Designing a minibinder against an actinomycete 8-oxo-dGTP diphosphatase

Target sequence: MPQTGAVPPTLPADEPDQPTADDDGPRPQAVDVVGVAIVDDLDAPQRLLAARRTEPPALAGFWELPGGKVEPGESWQEALHREIAEEIGVRIELGPIVAGPLPDLRWQLSPRHRIAVWMAQIADGEPQALDEHDEVRWLTKGTLHDVPWLEGDVPIVDAIAADW

Starting binder: MSREERKKNFELAMKKIKELYPYMSEEDRKEIDENAKHWDNEDFAILIAVTLYKFGKKIKNEKVKEEVDDALDDMVELGLIDPFDYSKMR

A model of the two together, with the target as the first chain:
């Protein structure tokens, strides 16, 4: 049985109820980096919005699930709404977390860094490529890999479309 | 972060990275050294991180692999690279 004698497990440090859209089950503690998977319909997703990065040069030309870091004094929900308004130009309705393999449903990036990704659908507006992006595209299961995804997003994208 | 603080943090990160140089190819060391000339530009810090990450994926020594991951995490925690961009390159 694994035990973390030096560092307690993040979740379930007794089922902590971390901020999300207030309804989505277990939530990560101290979430600093967030992403969003914008789908056509939260109840029956069949399309995923992808955005092509223009910067930094090391990431330019590759496609991603948009998002960003949570700024000081900002909740993760505020960060997601702000990032999507700035980058894609739409208002969104947040859905459930995209369940990663970690106990807190996050995705492991490194020993000390993780990302939490939420599903969303568009509440208002038409998606546009704005800040840090130059193209957006709706992808289906059959076209999901027609774009070169940033490496970090590949397993997340595959998890989203696994039940399509 | 001030320009002076960034330079101090960059030097801290590079000190740890250079401890890994004996395990790296000459090519990787040269690439890191060249990009390190631009300590005040996050784009070049990201390039250093990419080189280090690719090295870490190839190395078989588990202790060295842990040191690579630790050095990468330090770059983020010292404010040298954006944590969201870091999440995308891994």
């Amino acid at each position: 049985m694994p035990q973390t004698g030096a560092v307690p497990p993040t979740l379930p440090a007794d089922e902590p109820d971390q901020p999300t859209a207030d309804d989505d089950g277990p939530r990560p503690q101290a979430v600093d980096v967030v992403g969003v998977a914008i789908v056509d319909d939260l109840d029956a997703p069949q399309r995923l919005l992808a955005a092509r990065r223009t910067e930094p040069p090391a990431l330019a030309g590759f496609w991603e699930l948009p998002g960003g870091k949570v700024e000081p004094g900002e909740s993760w929900q505020e960060a997601l709404h702000r990032e999507i308004a700035e980058e894609i130009g739409v208002r969104i309705e947040l859905g459930p977390i995209v369940a990663g393999p970690l106990p807190d449903l996050r995705w492991q990036l490194s020993p000390r860094h993780r990302i939490a990704v939420w599903m969303a659908q568009i509440a208002d507006g038409e998606p546009q490529a704005l800040d840090e992006h130059d193209e957006v595209r709706w992808l289906t299961k059959g076209t999901l890999h027609d774009v070169p995804w940033l490496e970090g997003d590949v397993p997340i994208v595959d998890a989203i479309a696994a039940d399509w | 972060m001030s320009r002076e603080e960034r330079k101090k943090n960059f030097e801290l990160a590079m000190k740890k990275i250079k401890e890994l140089y004996p395990y790296m190819s000459e090519e990787d060391r040269k690439e890191i050294d060249e990009n390190a000339k631009h300590w005040d530009n996050e784009d070049f810090a990201i390039l250093i991180a990419v080189t280090l990450y690719k090295f870490g994926k190839k190395i078989k020594n588990e202790k060295v692999k842990e040191e690579v991951d630790d050095a990468l995490d330090d770059m983020v925690e010292l404010g040298l690279i954006d944590p969201f961009d870091y999440s995308k390159m891994r």

All structures here are computed, and each reported effect rests on a model's assessment of the predicted interface rather than on a measurement.

1. The first variant is D73R. In the starting design, which is the running best, binder D73 on helix 4 forms a salt bridge with target R112 and hydrogen bonds to target S110, H113 and the R112 backbone. The variant is predicted to bind far less strongly, and the model cannot place it on the target reliably. Arginine probably fails because it brings a positive charge to R112 and cannot accept the hydrogen bonds that a carboxylate can.

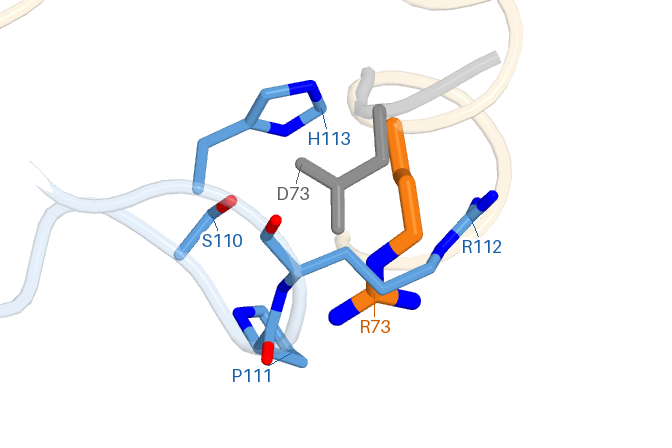
D73R near target S110, P111, R112 and H113, with the variant overlaid on the earlier pose; the old side chain is gray, the new one orange and the target's residues blue. Throughout, dashed lines are the polar contacts of just the one model drawn; the text counts only contacts that most of the models share.

2. S87K replaces a small helix 5 residue that rests against target L109. After S87K, the predicted affinity is much lower. The binder moves, and K87 forms a salt bridge with target D153 and hydrogen bonds to the backbone of target L65 and G152. Binder K88 loses its own bonds to those backbones and to that of target E151. The new lysine seems to compete for its neighbor's site, so its new contacts come at a cost.

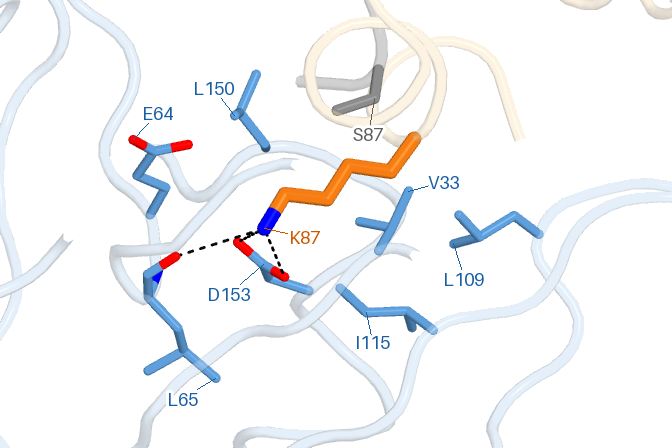
S87K with target residues including E64, L65, L109 and D153.

3. E77K reverses a charge on helix 4, where binder E77 forms a salt bridge with target R112 and lies against H113. The binding outlook is likely very negative. K77 finds no lasting partner, the binder repositions, and the salt bridge from binder D74 to R112 also disappears. Repulsion from the target's arginine plausibly unsettles the acidic residues gathered around it.

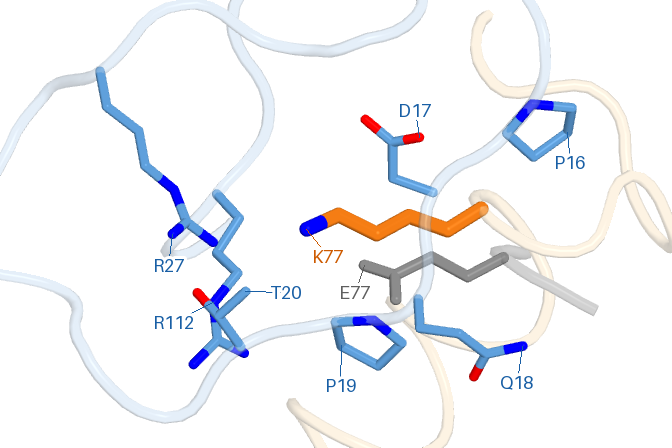
E77K with target R112, R27 and the stretch from P16 to T20.

4. K88R lengthens a basic side chain on helix 5. Binder K88 forms salt bridges with target E64 and D153, touches L150, and hydrogen bonds to the backbone at L65, E151 and G152. The substitution is expected to lower affinity sharply. No dependable bound arrangement emerges. Positive charge alone is evidently insufficient, and the broad guanidinium group may not fit where lysine's compact tip does.

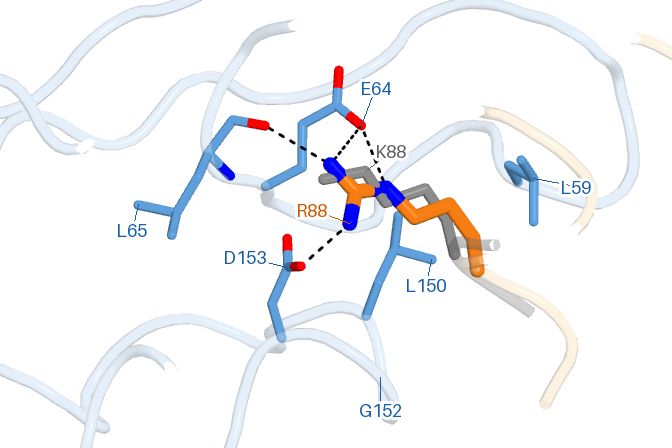
K88R with target E64, L65, L150, G152 and D153.

5. K88N puts a short, neutral amide in place of the same lysine, the partner of target E64 and D153. Given K88N, the binder is predicted to bind much worse. Its placement is again uncertain. Asparagine lacks both the charge and the reach of lysine, so together with K88R this suggests a site that selects for shape as well as charge.

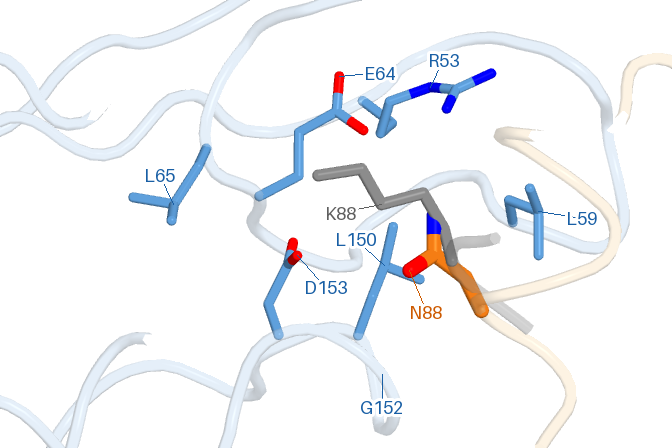
K88N with target residues including E64, L65 and D153.

6. D85E adds a methylene group on helix 5, where binder D85 pairs with target R53 and touches P56 and L59. In this model, the substitution appears to leave the binder far worse at binding. E85 keeps the salt bridge but loses the P56 and L59 contacts and approaches the negatively charged target E132. Binder K88 also loses its backbone bonds to target E151 and G152. Aspartate seems just long enough to meet R53 without running into a like charge.

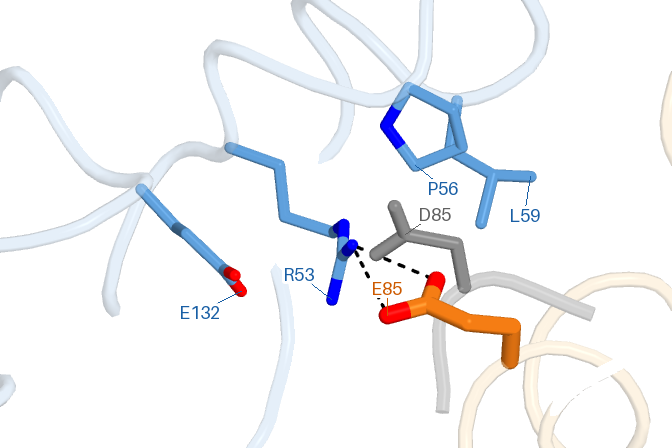
D85E with target R53, P56, L59 and E132.

7. D69V places a branched hydrocarbon on helix 4, where binder D69 touches only target P111. The variant is predicted to bind far less strongly than the running best. The model gives no trustworthy complex, which the modest original contact does not explain. Valine's poor fit to helices, or the loss of negative charge near target R112, might contribute.

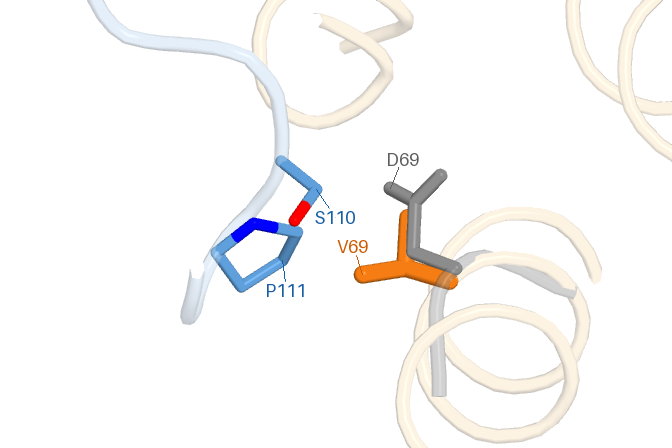
D69V near target S110 and P111, with the variant overlaid on the earlier pose.

8. F84M exchanges a ring for a flexible chain on helix 5. Binder F84 nestles among target V33, E64, P66, G67, G68 and I115. After F84M, the computed affinity is much lower, and the binder has no well-defined position. Glycines leave their backbone exposed, and a flat ring probably covers that surface better than methionine can.

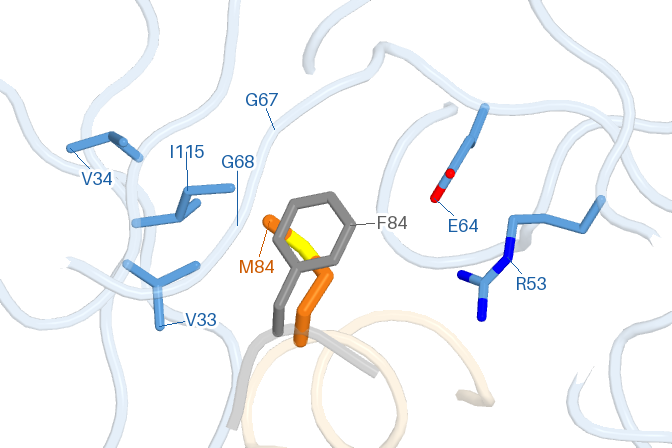
F84M with target residues including V33, E64, G67, G68 and I115.

9. F84Y keeps the ring that sits between target V33, I115 and the glycines, and adds a hydroxyl. The binding outlook is likely negative, though less severely than for methionine. Y84 still touches target V33, G67 and G68 and gains hydrogen bonds to the backbone from L65 to G67, but it loses contact with E64 and I115. Accommodating the hydroxyl may displace the ring, and the new bonds apparently do not repay the lost packing.

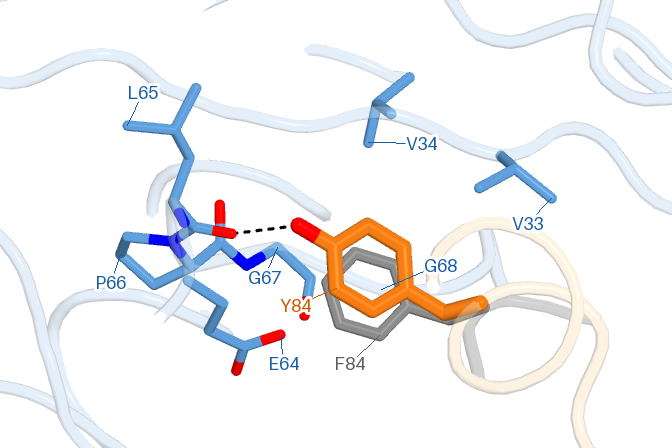
F84Y with target V33, V34 and the stretch from E64 to G68.

10. E77S shortens and neutralizes the helix 4 glutamate that contacts target R112 and H113. It is expected to lower affinity. S77 hydrogen bonds to R112, but the salt bridge is gone, and neither it nor binder D73 lies snugly against H113 any longer. The predicted order at this position is glutamate, serine, then lysine, as one would expect beside a positive charge.

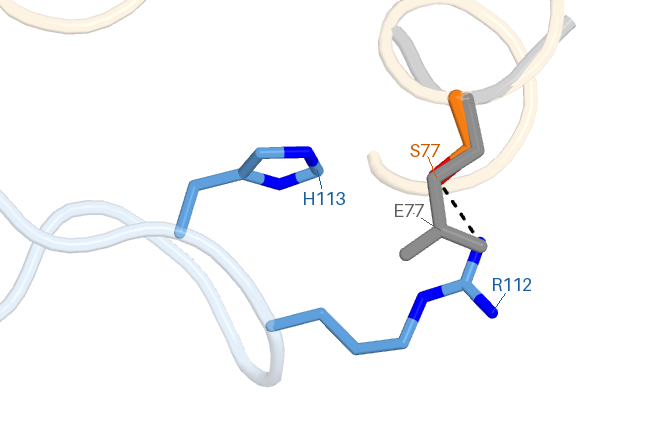
E77S with target R112 and H113.

11. D43E lengthens an acidic residue on helix 3 that rests against target P57. With this substitution, the model expects the binder to bind much worse. E43 still touches P57 but comes close to target E55, while binder D85 now nears target E132. Binder F84 and K88 each lose some packing, although binder D70 gains a salt bridge to target R27. As with D85E, the longer acid probably carries its charge too near another acid.

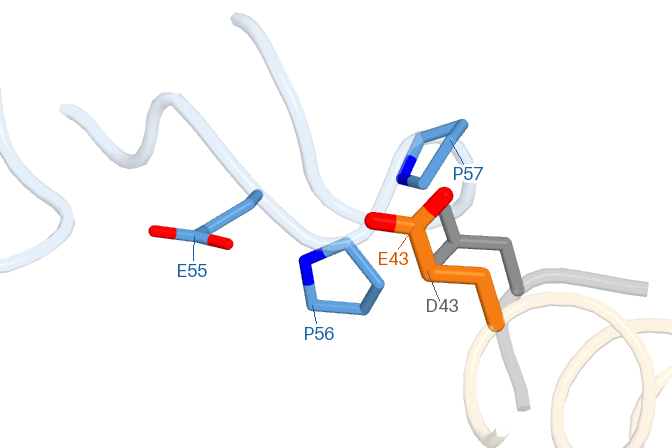
D43E with target E55, P56 and P57.

12. I46F introduces an aromatic ring on helix 3, where binder I46 touches only target P56. In this model, it appears to leave the binder better at binding the target. F46 keeps the P56 contact and extends to target A58 and L59. These residues form a nonpolar patch, and the larger side chain likely buries more of it. The I46F variant becomes the running best.

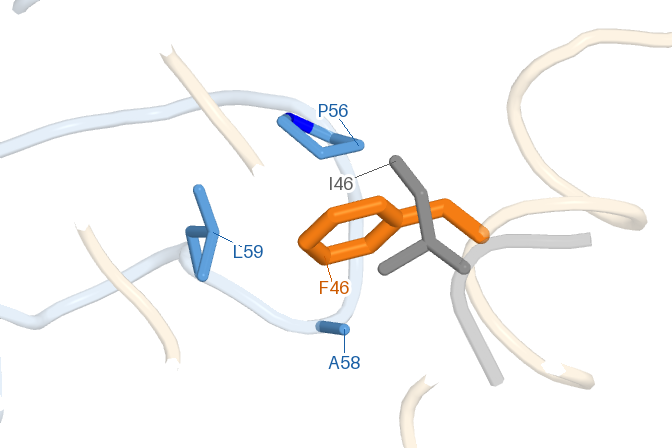
I46F with target P56, A58 and L59.

13. L47F is made next door, on the design carrying F46. Binder L47 only grazes target A58. The variant is predicted to bind more strongly than the running best. F47 lies against both target P57 and A58, while binder E77 loses some packing with target R112 but keeps its salt bridge. Aromatic faces pair well with proline rings, which may explain the gain. I46F+L47F is carried forward as the running best.

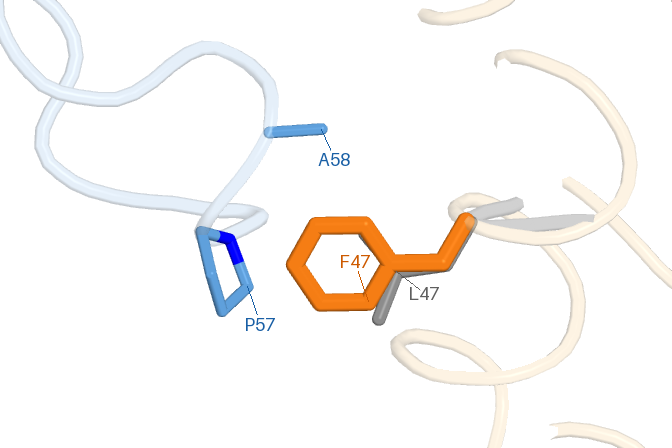
L47F with target P57 and A58.

14. F46I restores the original isoleucine while keeping F47, removing the ring that spans target P56, A58 and L59. After F46I, the predicted affinity is lower. I46 reaches only P56, and although binder E77 regains its packing with target R112, this does not compensate. F46 therefore seems to contribute even with F47 present, and both are retained.

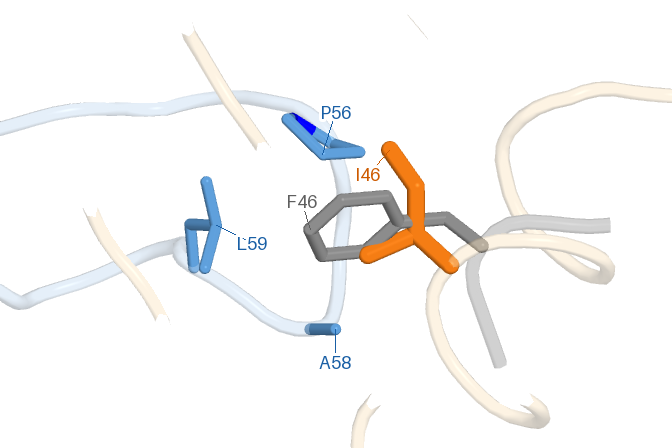
F46I with target P56, A58 and L59.

15. F84L substitutes a branched aliphatic side chain for the helix 5 ring that contacts target V33, E64, I115 and the stretch from P66 to G68. The binding outlook is likely very negative. L84 touches only target V33 and K69. Helix 4 also suffers, losing the salt bridge from binder D70 to target R112 and the hydrogen bond from binder D73 to target S110. With both leucine and methionine faring worse than tyrosine in their comparisons, ring shape appears to matter more than hydrophobicity alone.

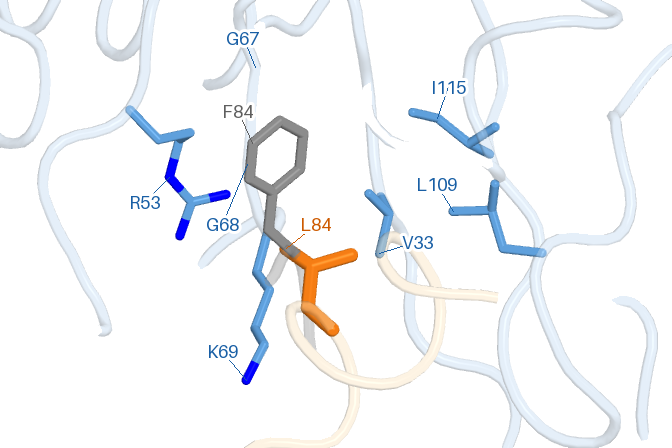
F84L with target residues including V33, G67, G68, K69 and I115.

16. Y86F removes the hydroxyl from a helix 5 residue that lies against target S110 and H113. It is expected to lower affinity. F86 keeps S110 but loses H113, and binder R90 loses its contact with S110 and its hydrogen bond to the backbone of target L109. Y86 has no modelled hydrogen bond to the target, so its hydroxyl may instead supply reach or help position the binder's tail.

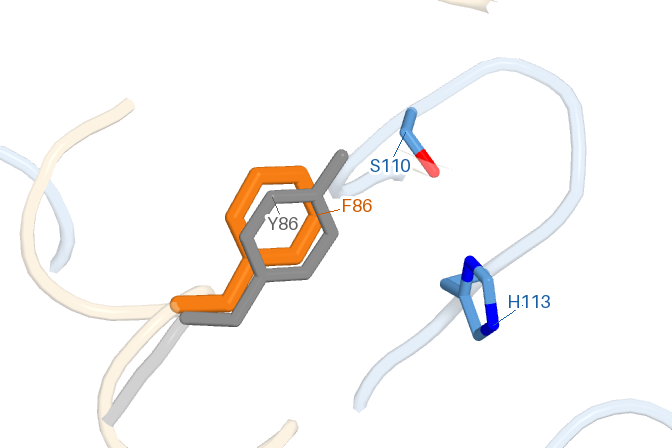
Y86F with target S110 and H113.

17. D70K reverses a charge on helix 4. Binder D70 engages target R112 through a salt bridge and a hydrogen bond from its own backbone. Given D70K, the binder is predicted to bind far worse. K70 holds no consistent contact with the target, binder D73 loses its bond to the R112 backbone, and binder E77 loses touch with target H113. As with D73R and E77K, a positive charge facing R112 is the likely cause.

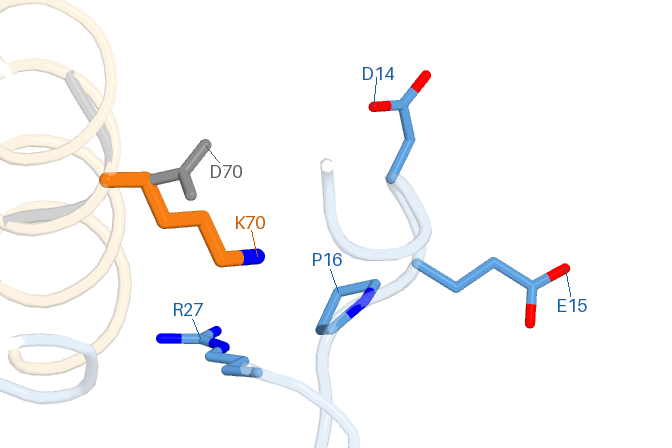
D70K with target D14, E15, P16 and R27, with the old binder overlaid on the new pose.

The best design overall is I46F+L47F. It has a confidently modelled interface and is predicted to bind far better than the starting design.

Final binder: MSREERKKNFELAMKKIKELYPYMSEEDRKEIDENAKHWDNEDFAFFIAVTLYKFGKKIKNEKVKEEVDDALDDMVELGLIDPFDYSKMR

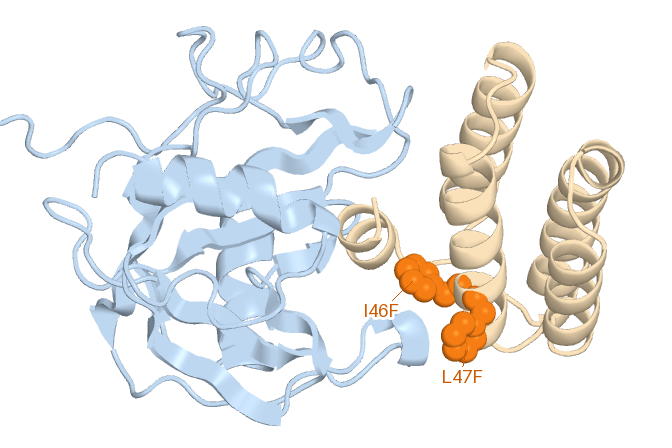
The final complex, with the target pale blue, the binder pale orange and the side chains that differ from the start as orange spheres.

The predictions favor a binder that meets three regions of this target. Over the nonpolar patch from target P56 to L59, they favor large aromatic side chains, with phenylalanine at both binder positions 46 and 47. Around target R112 and H113, they favor an acidic face on helix 4, with D70, D73 and E77 supported by substitutions and D74 adding a modelled salt bridge. Binder D69 is also worth keeping, though its role is unclear.

Along helix 5, the predictions favor an exact fit. Binder F84 supplies a flat, nonpolar ring against target V33, I115 and the glycines, and D85 a short acid for target R53. Y86 reaches target H113, S87 leaves its neighbor room, and K88 places a lysine between target E64 and D153. The changes to avoid are positive charges facing R112, longer acids at binder positions 43 and 85, a competing lysine at 87, and seemingly conservative replacements for F84, Y86 or K88.